The target was an HTH tetR-type domain-containing protein from Solitalea, possibly a single domain of it.

Target sequence: MKQQVADKRQSILNSSLEIITEHGFHGSSMKIIAEKAGVASGTVYLYFKSKDELINELFLEIRRRINDVVQNSFDEEEEYKKNFANVWHSLYDFYLNNLQVFRFIEQYSSSPFIVETTKRKGEKILAPVYEILGMGIDQGYLKPMHSTALLSLVYGPIVALVRFHQTNEINLNEDVLIDEIIESCWLGVKK

Starting minibinder: SEMREKQFLLRLRILRKMAYDQLKRLEESGGFDPEKARKIIEKAIESMKDALEVYEELIALEQ

Predicted complex (target, then binder):
């Protein structure tokens, strides 16, 4: 029962991600999302009261997936530099293998469809990213700079590379190339 | 789940380390100001409460 409920909710969220990124928010309906998810329209309304609620819950689900990538790739027993490289590489791999998630972030994360309470909840879910960077500053591994600026220097290159991959301007399948990019990012932010 | 518990405990250990390091730097910067120390501790407690809230919500979603 509990596992089956979780499976249906997740299926609806996955289907909404696909439908919204392909047709836009206004070109999507709860009926079309239900059909893609393989459930009756009434079933979708058991989980989400409206399309607006569904998009806000999809935003939070994406924040949870990103948090899982970050926290699961971080090993407290490893040196900070190795953790930096592992987290960076894992986020890169996640976006490369989940381009619908990347497109949703690019189109909807700052949109008026995501309400303020949802944005604040999403910030709490992603707080570990800033806490890991803050620890790096506090322990002398990273340059002491504004945390958002630091995030821009480490995260920005991932976003740009995935975007160029989508446009076929770069082939990102070389591990040696990615290791060189990670090292360049590290050298740019290390103390 | 076991994954959620491990993530929560890791986050708490990081927050503890940050609070300790910030208090140590306050001591080193020319004297231990109790009001600055209070702010560091209160921020750490708020962050830990937020971490617990997130953990509880993640567990609820799995049920």
């Amino acid at each position: 029962m509990k596992q089956q409920v979780a499976d249906k909710r997740q299926s609806i969220l996955n289907s909404s991600l696909e439908i919204i990124t392909e047709h836009g928010f206004h070109g999507s309906s709860m009926k079309i999302i239900a059909e893609k998810a393989g459930v009756a329209s009434g079933t979708v309304y058991l989980y989400f009261k409206s399309k607006d609620e569904l998009i806000n819950e999809l935003f939070l689900e994406i924040r949870r997936r990103i948090n899982d990538v970050v926290q699961n790739s971080f090993d407290e027993e490893e040196e900070y530099k190795k953790n930096f490289a592992n987290v960076w590489h894992s986020l890169y791999d996640f976006y490369l293998n989940n381009l619908q998630v990347f497109r949703f972030i690019e189109q909807y994360s700052s949109s008026p469809f995501i309400v303020e309470t949802t944005k604040r909840k999403g910030e709490k879910i992603l707080a570990p990213v800033y806490e890991i960077l803050g620890m790096g500053i506090d322990q002398g591994y990273l340059k002491p700079m504004h945390s958002t600026a630091l995030l821009s220097l480490v995260y920005g290159p991932i976003v740009a590379l995935v975007r160029f991959h989508q446009t076929n301007e770069i082939n990102l399948n070389e591990d040696v190339l990615i290791d060189e990019i990670i090292e360049s990012c590290w050298l740019g932010v290390k103390k | 789940s076991e994954m959620r518990e491990k993530q929560f405990l890791l986050r708490l250990r990081i927050l503890r380390k940050m609070a300790y390091d910030q208090l140590k730097r306050l001591e080193e910067s020319g004297g231990f100001d109790p009001e600055k120390a209070r702010k560091i501790i209160e921020k750490a407690i708020e962050s830990m409460k937020d971490a617990l809230e997130v953990y509880e919500e993640l567990i609820a979603l799995e049920q």

Every structure and binding outcome here was computed, and none was measured.

## Variant 1: Arg11→Pro

Arg11, in the binder's first helix, lay against the target's Pro128 and formed a salt bridge with its Glu131. Replacing it with proline was predicted to be strongly deleterious, and the starting design remained the baseline. No reliable binding mode emerged. Proline could supply neither arginine's reach nor its charge, and probably strained the helix too.

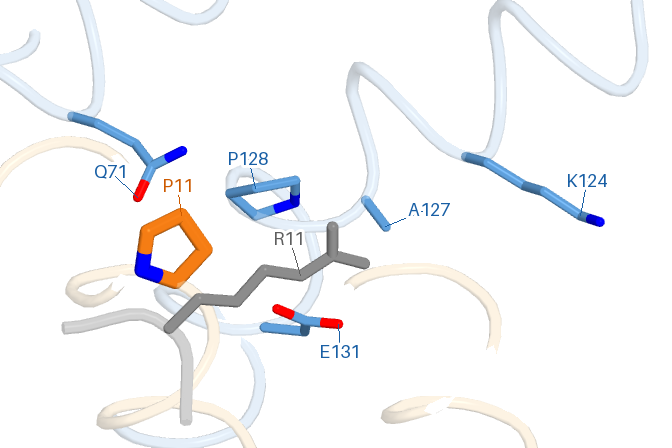
Arg11→Pro overlaid on the earlier pose near the target's Pro128 and Glu131, with the old side chain gray, the new one orange and target residues blue. Each close-up shows one of several predicted models, with close polar atoms joined by dashes; only those that persist from model to model count as bonds in the text.

## Variant 2: Val54→Ser

In the binder's second helix, Val54 rested against the target's Lys124 and Ile125. With serine there, predicted affinity fell sharply, and valine stayed. The binder had no dependable placement. A small hydroxyl side chain was probably a poor partner for isoleucine and the hydrocarbon stem of lysine.

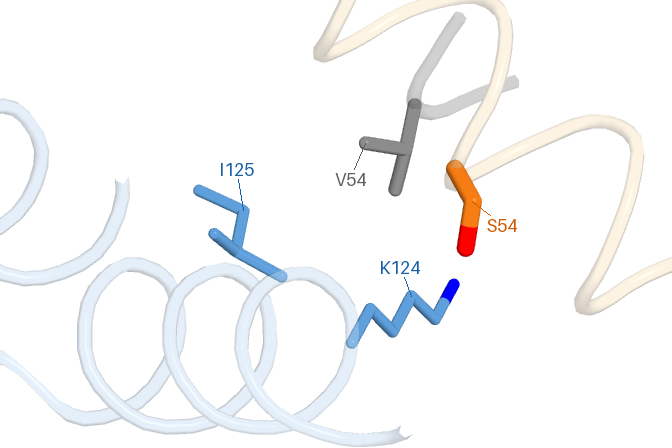
Val54→Ser overlaid on the earlier pose, with the target's Lys124 and Ile125.

## Variant 3: Ile14→Phe

The binder's Ile14, in the first helix, sat among the target's Phe74, Glu131 and Met135. The phenylalanine variant scored far below the baseline and was dropped. Its position on the target was uncertain. Both residues are hydrophobic, so shape was the likelier problem: a rigid ring may not have fitted where isoleucine did.

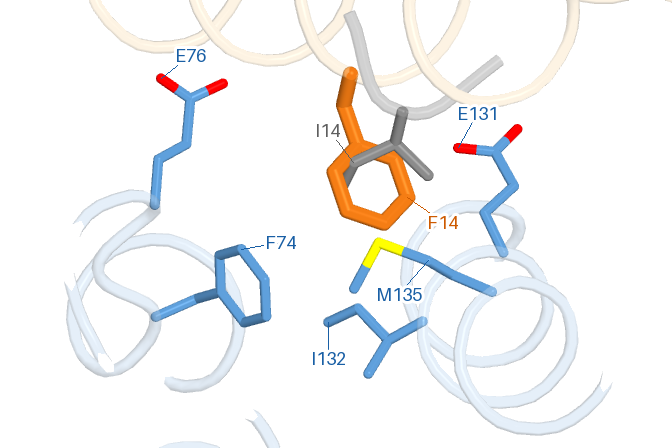
Ile14→Phe with the target's Phe74, Glu131, Ile132 and Met135.

## Variant 4: Leu10→Phe and Met18→Ser

Two first-helix residues changed together. Leu10 had touched the target's Phe74 and Glu76, and Met18 had covered its Glu131, Gly134 and Met135. The pair was predicted to be highly deleterious, and neither was kept.

The binder shifted. Phe10 met the target's Gln71, Phe74, Pro128 and Ile132, while Ser18 touched Met135 and hydrogen-bonded to Gln139. New contacts formed near the binder's N-terminus, but its Arg4 and Gln7 lost their bonds to the target's Asp68. Added bulk at one site and lost bulk at the other may have unseated the helix, though their effects could not be separated.

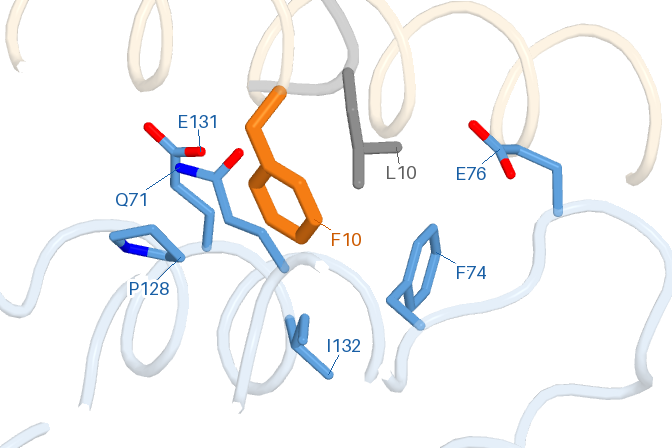
Leu10→Phe with the target's Gln71, Phe74, Glu76, Pro128 and Ile132.

## Variant 5: Gln22→His

Further along the first helix, Gln22 lay against the target's Asp138 and hydrogen-bonded to it. Histidine lowered predicted affinity steeply, so glutamine was retained. No convincing complex was obtained. Histidine can donate a hydrogen bond, but its shorter, stiffer side chain may have been unable to place one as the amide did.

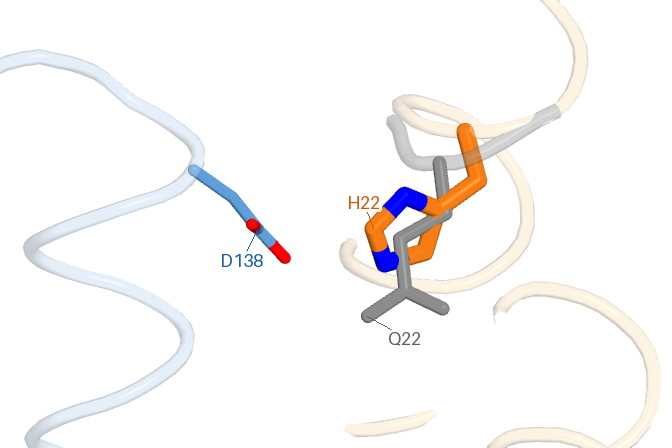
Gln22→His beside the target's Asp138.

## Variant 6: Arg25→His

The binder's Arg25, a turn further on, also engaged the target's Asp138, through a salt bridge and a hydrogen bond to its backbone. The histidine variant scored above the baseline and took its place. His25 made no persistent contact with the target, so the contacts did not explain the gain. The arginine's salt bridge was apparently dispensable.

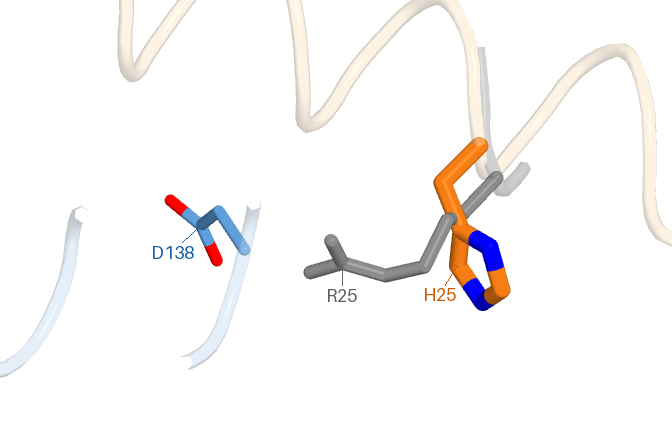
Arg25→His and the target's Asp138.

## Variant 7: Lys17→Arg and Glu57→Asp

Lys17, in the binder's first helix, only grazed the target's Met135 and Gln139, while Glu57, in the second, formed a salt bridge with its Lys121. Although both replacements preserved charge, predicted affinity fell a long way, and the baseline stood. The model gave no trustworthy arrangement. Aspartate may have been too short for the bridge, or arginine too bulky, but neither was tested alone.

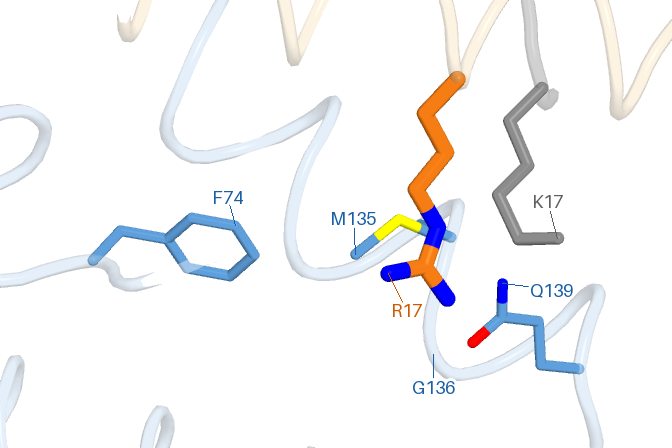
Lys17→Arg overlaid on the earlier pose, near the target's Met135 and Gln139.

## Variant 8: Met18→Arg

The binder's Met18 lay across the target's Glu131, Gly134 and Met135. Arginine in its place scored far below the baseline and was not adopted here.

Arg18 kept those contacts and added a salt bridge to the target's Asp138, and the binder's Asp21 gained a hydrogen bond to Gln139. On the second helix, however, Asp50 and Val54 both lost contact with the target's Lys124. In this background, the local gain seemed to come at the other helix's expense.

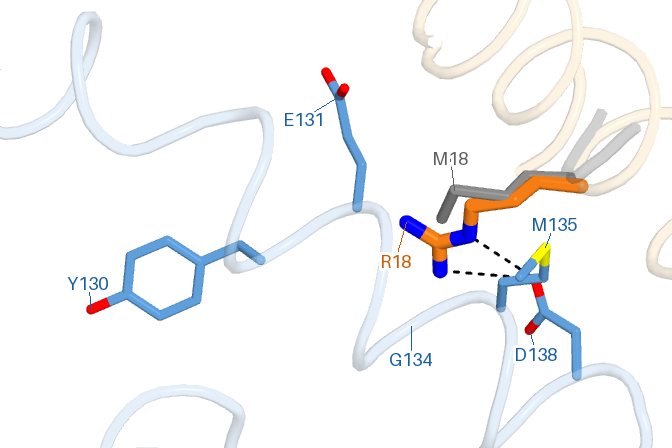
Met18→Arg with the target's Glu131, Gly134, Met135 and Asp138.

## Variant 9: Leu15→Phe and Gln22→Ser

On the binder's first helix, Leu15 touched the target's Glu131, and Gln22 hydrogen-bonded to its Asp138. The double replacement was predicted to be severely deleterious and was discarded. The binder found no well-defined seat. Serine was probably too short to reproduce glutamine's bond, consistent with the histidine result, but the larger ring at position 15 could also have been responsible.

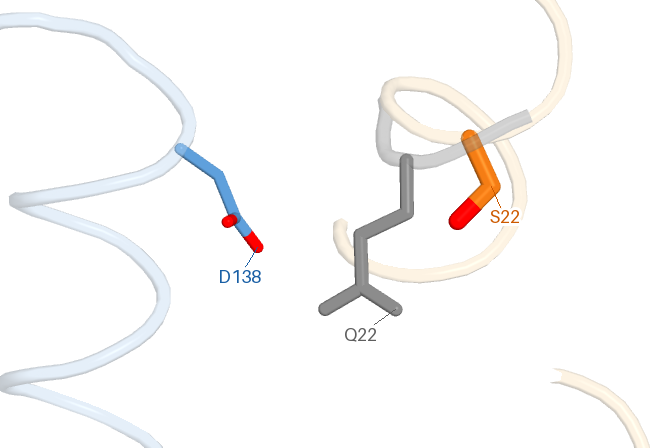
Gln22→Ser overlaid on the earlier pose, beside the target's Asp138.

## Variant 10: Leu58→Asp

Leu58, late in the binder's second helix, leaned on the target's Arg64. With aspartate, predicted affinity rose, and this variant became the baseline. Asp58 formed a salt bridge with Arg64. A complementary charge seemingly suited that arginine better than a hydrophobic contact alone.

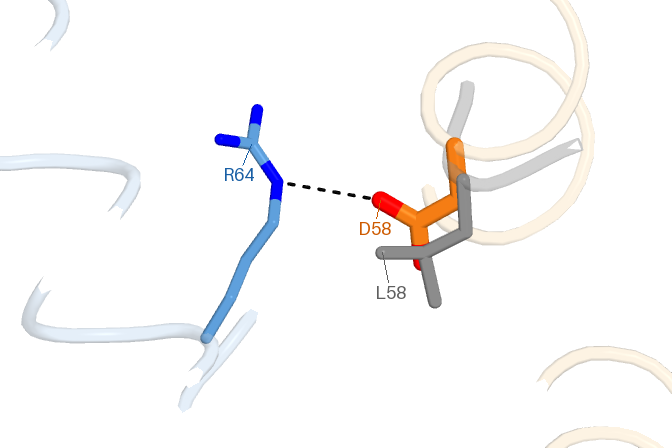
Leu58→Asp beside the target's Arg64.

## Variant 11: Lys17→Thr

In the new baseline, the binder's Lys17 rested against the target's Met135. Threonine was predicted to be neutral, and the baseline was left unchanged. Thr17 only brushed the target's Met135 and Gln139, suggesting that the lysine's contact had contributed little.

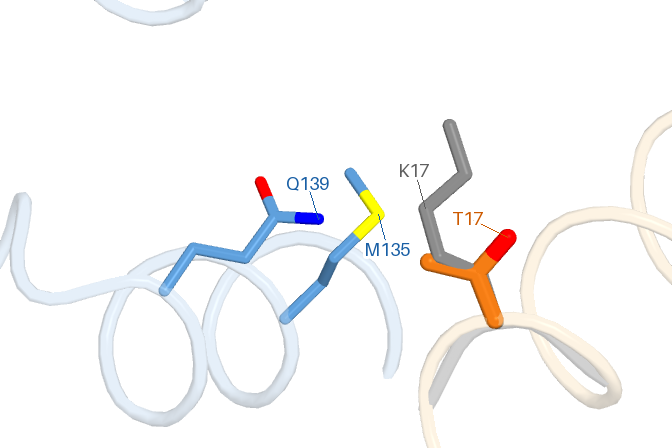
Lys17→Thr with the target's Met135 and Gln139.

## Variant 12: Arg11→Ser

Besides touching the target's Pro128 and pairing with its Glu131, the binder's Arg11 now hydrogen-bonded to the backbone of the target's Lys124. The serine variant scored far below the baseline and was set aside. It yielded no credible binding mode. Serine disturbs a helix much less than proline, so the shared failure pointed to loss of the arginine side chain itself.

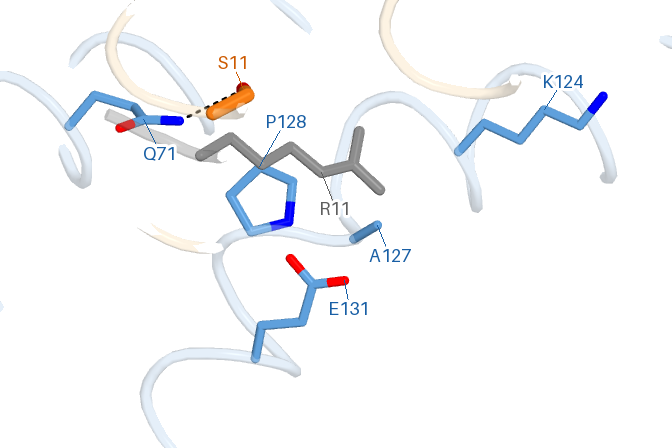
Arg11→Ser with the target's Lys124, Pro128 and Glu131.

## Variant 13: Lys17→Thr and Met18→Arg

Two earlier replacements were combined at neighbouring binder positions, where Lys17 had touched the target's Met135 and Met18 its Glu131, Gly134 and Met135. Together they were predicted to be beneficial, and both entered the baseline.

Thr17 remained peripheral. Arg18 preserved methionine's contacts, formed a salt bridge with the target's Asp138 and hydrogen-bonded to the backbone of Gly134. The binder's Ile14 also reached the target's Ile132, and this time the second helix held on to Lys124. The smaller neighbour may have let arginine settle, but Asp58 had also arrived since Met18→Arg was tried alone, so the reversal could not be credited to threonine with certainty.

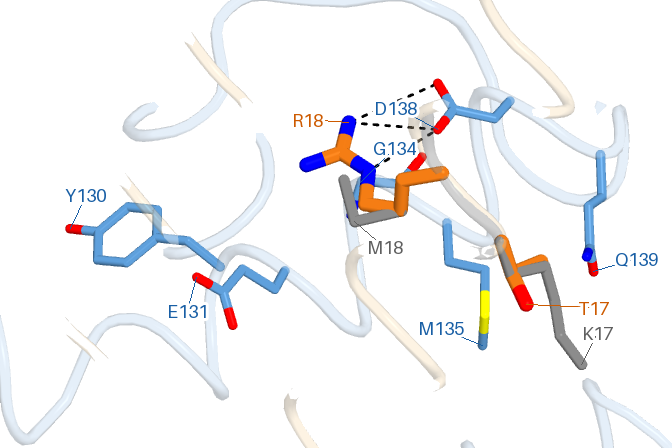
Lys17→Thr and Met18→Arg with the target's Glu131, Gly134, Met135, Asp138 and Gln139.

## Variant 14: Arg18→Ala

The binder's Arg18 stretched over the target's Glu131, Gly134 and Met135 to reach Asp138. Trimming it to alanine made predicted affinity fall, so arginine stayed. Ala18 had only a faint contact with Asp138, and the binder's Ile14 lost the target's Ile132. Arginine's long stem and charged tip therefore appeared useful in this background.

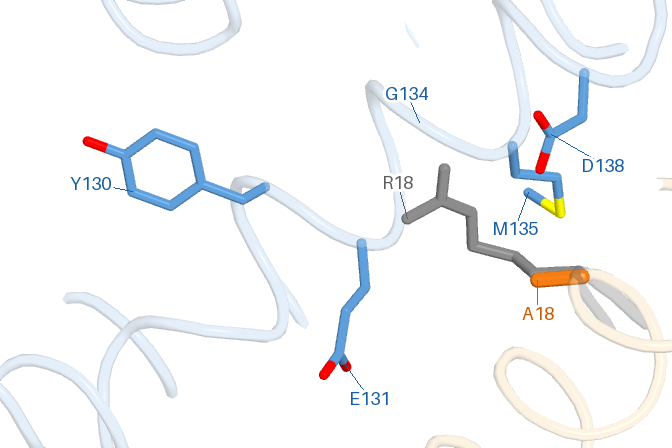
Arg18→Ala with the target's Glu131, Gly134, Met135 and Asp138.

## Variant 15: Arg11→Asp

The binder's Arg11 still linked the target's Lys124 backbone, Pro128 and Glu131. Aspartate was predicted to be strongly deleterious and was not carried forward. Again, the binder could not be placed reliably. Like proline and serine, aspartate lacked arginine's length and positive charge, and it may also have been repelled by Glu131.

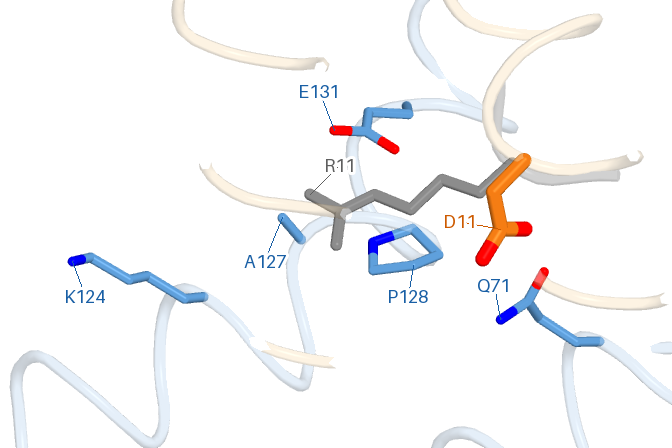
Arg11→Asp overlaid on the earlier pose, with the target's Lys124, Pro128 and Glu131.

## Variant 16: Gln7→Ile

Near the start of the binder's first helix, Gln7 hydrogen-bonded to the target's Asp68 and Asn72 and touched its Gln71. The isoleucine variant scored about level with the baseline, which kept glutamine. Ile7 lay against Asp68 and Gln71, with a backbone hydrogen bond to the latter, and the binder's Leu10 also gained contact with Gln71. These contacts may have offset the lost side-chain hydrogen bonds.

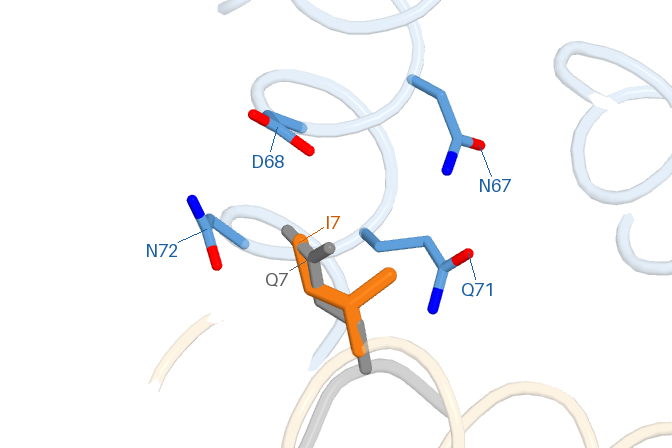
Gln7→Ile with the target's Asp68, Gln71 and Asn72.

## Variant 17: Glu62→Asp

Glu62, at the end of the binder's second helix, had only glancing contact with the target's Lys2 and Ala6. With aspartate, predicted affinity was essentially unchanged, and the baseline was retained. Asp62 just skimmed Ala6. At so marginal a site, shortening the side chain probably mattered little.

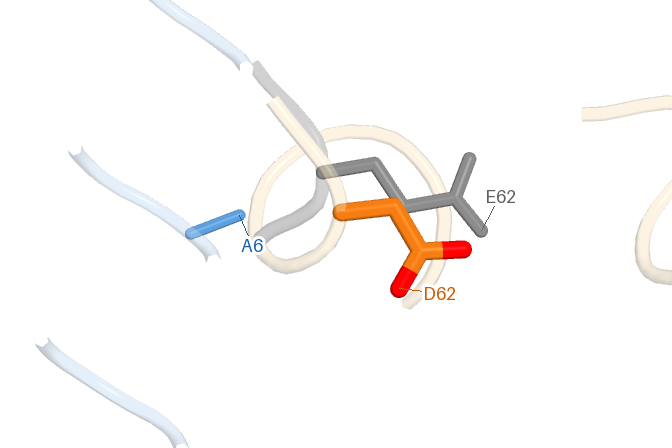
Glu62→Asp near the target's Ala6.

## What the predictions favor

The best design was variant 13, carrying Lys17→Thr, Met18→Arg, Arg25→His and Leu58→Asp. It scored far above the starting design, and its interface was predicted with confidence.

Final sequence: SEMREKQFLLRLRILRTRAYDQLKHLEESGGFDPEKARKIIEKAIESMKDALEVYEEDIALEQ

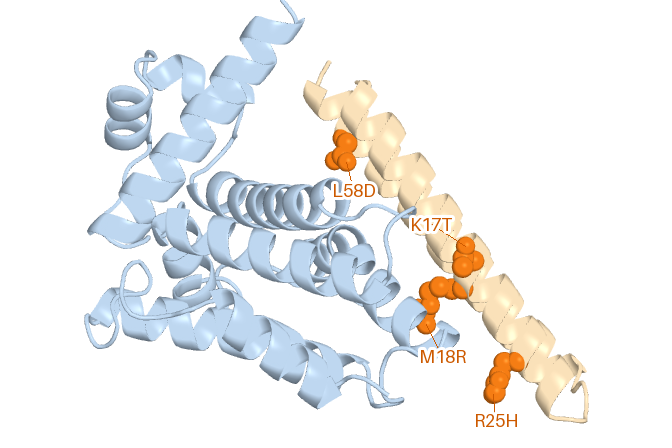
The final complex, with the target pale blue, the binder pale orange and side chains that differ from the start shown as orange spheres.

On the binder's first helix, the predictions favored long, hydrogen-bond-donating side chains facing the target's acidic residues: Arg11 at Glu131, and Arg18 and Gln22 at Asp138. Arg18 helped only in a design that also held Thr17 and Asp58. Between the arginines, the site beside the target's Phe74 and Ile132 preferred the branched aliphatic Ile14 to an aromatic ring.

On the second helix, they favored a hydrophobic Val54 against the target's Lys124 and Ile125, with acidic residues around it. Asp58 improved predicted affinity by the target's Arg64. The binder's Asp50 and Glu53 paired with Lys124, and Glu57 with Lys121, though none of those three was varied alone. Binder positions 7, 17 and 62 each tolerated a replacement, and position 25 did better without its salt bridge.

The predictions argued against short or acidic residues at binder position 11, phenylalanine at 14, alanine at 18, histidine at 22 and serine at 54, and against new contacts on one helix that cost the other its hold on the target's Lys124.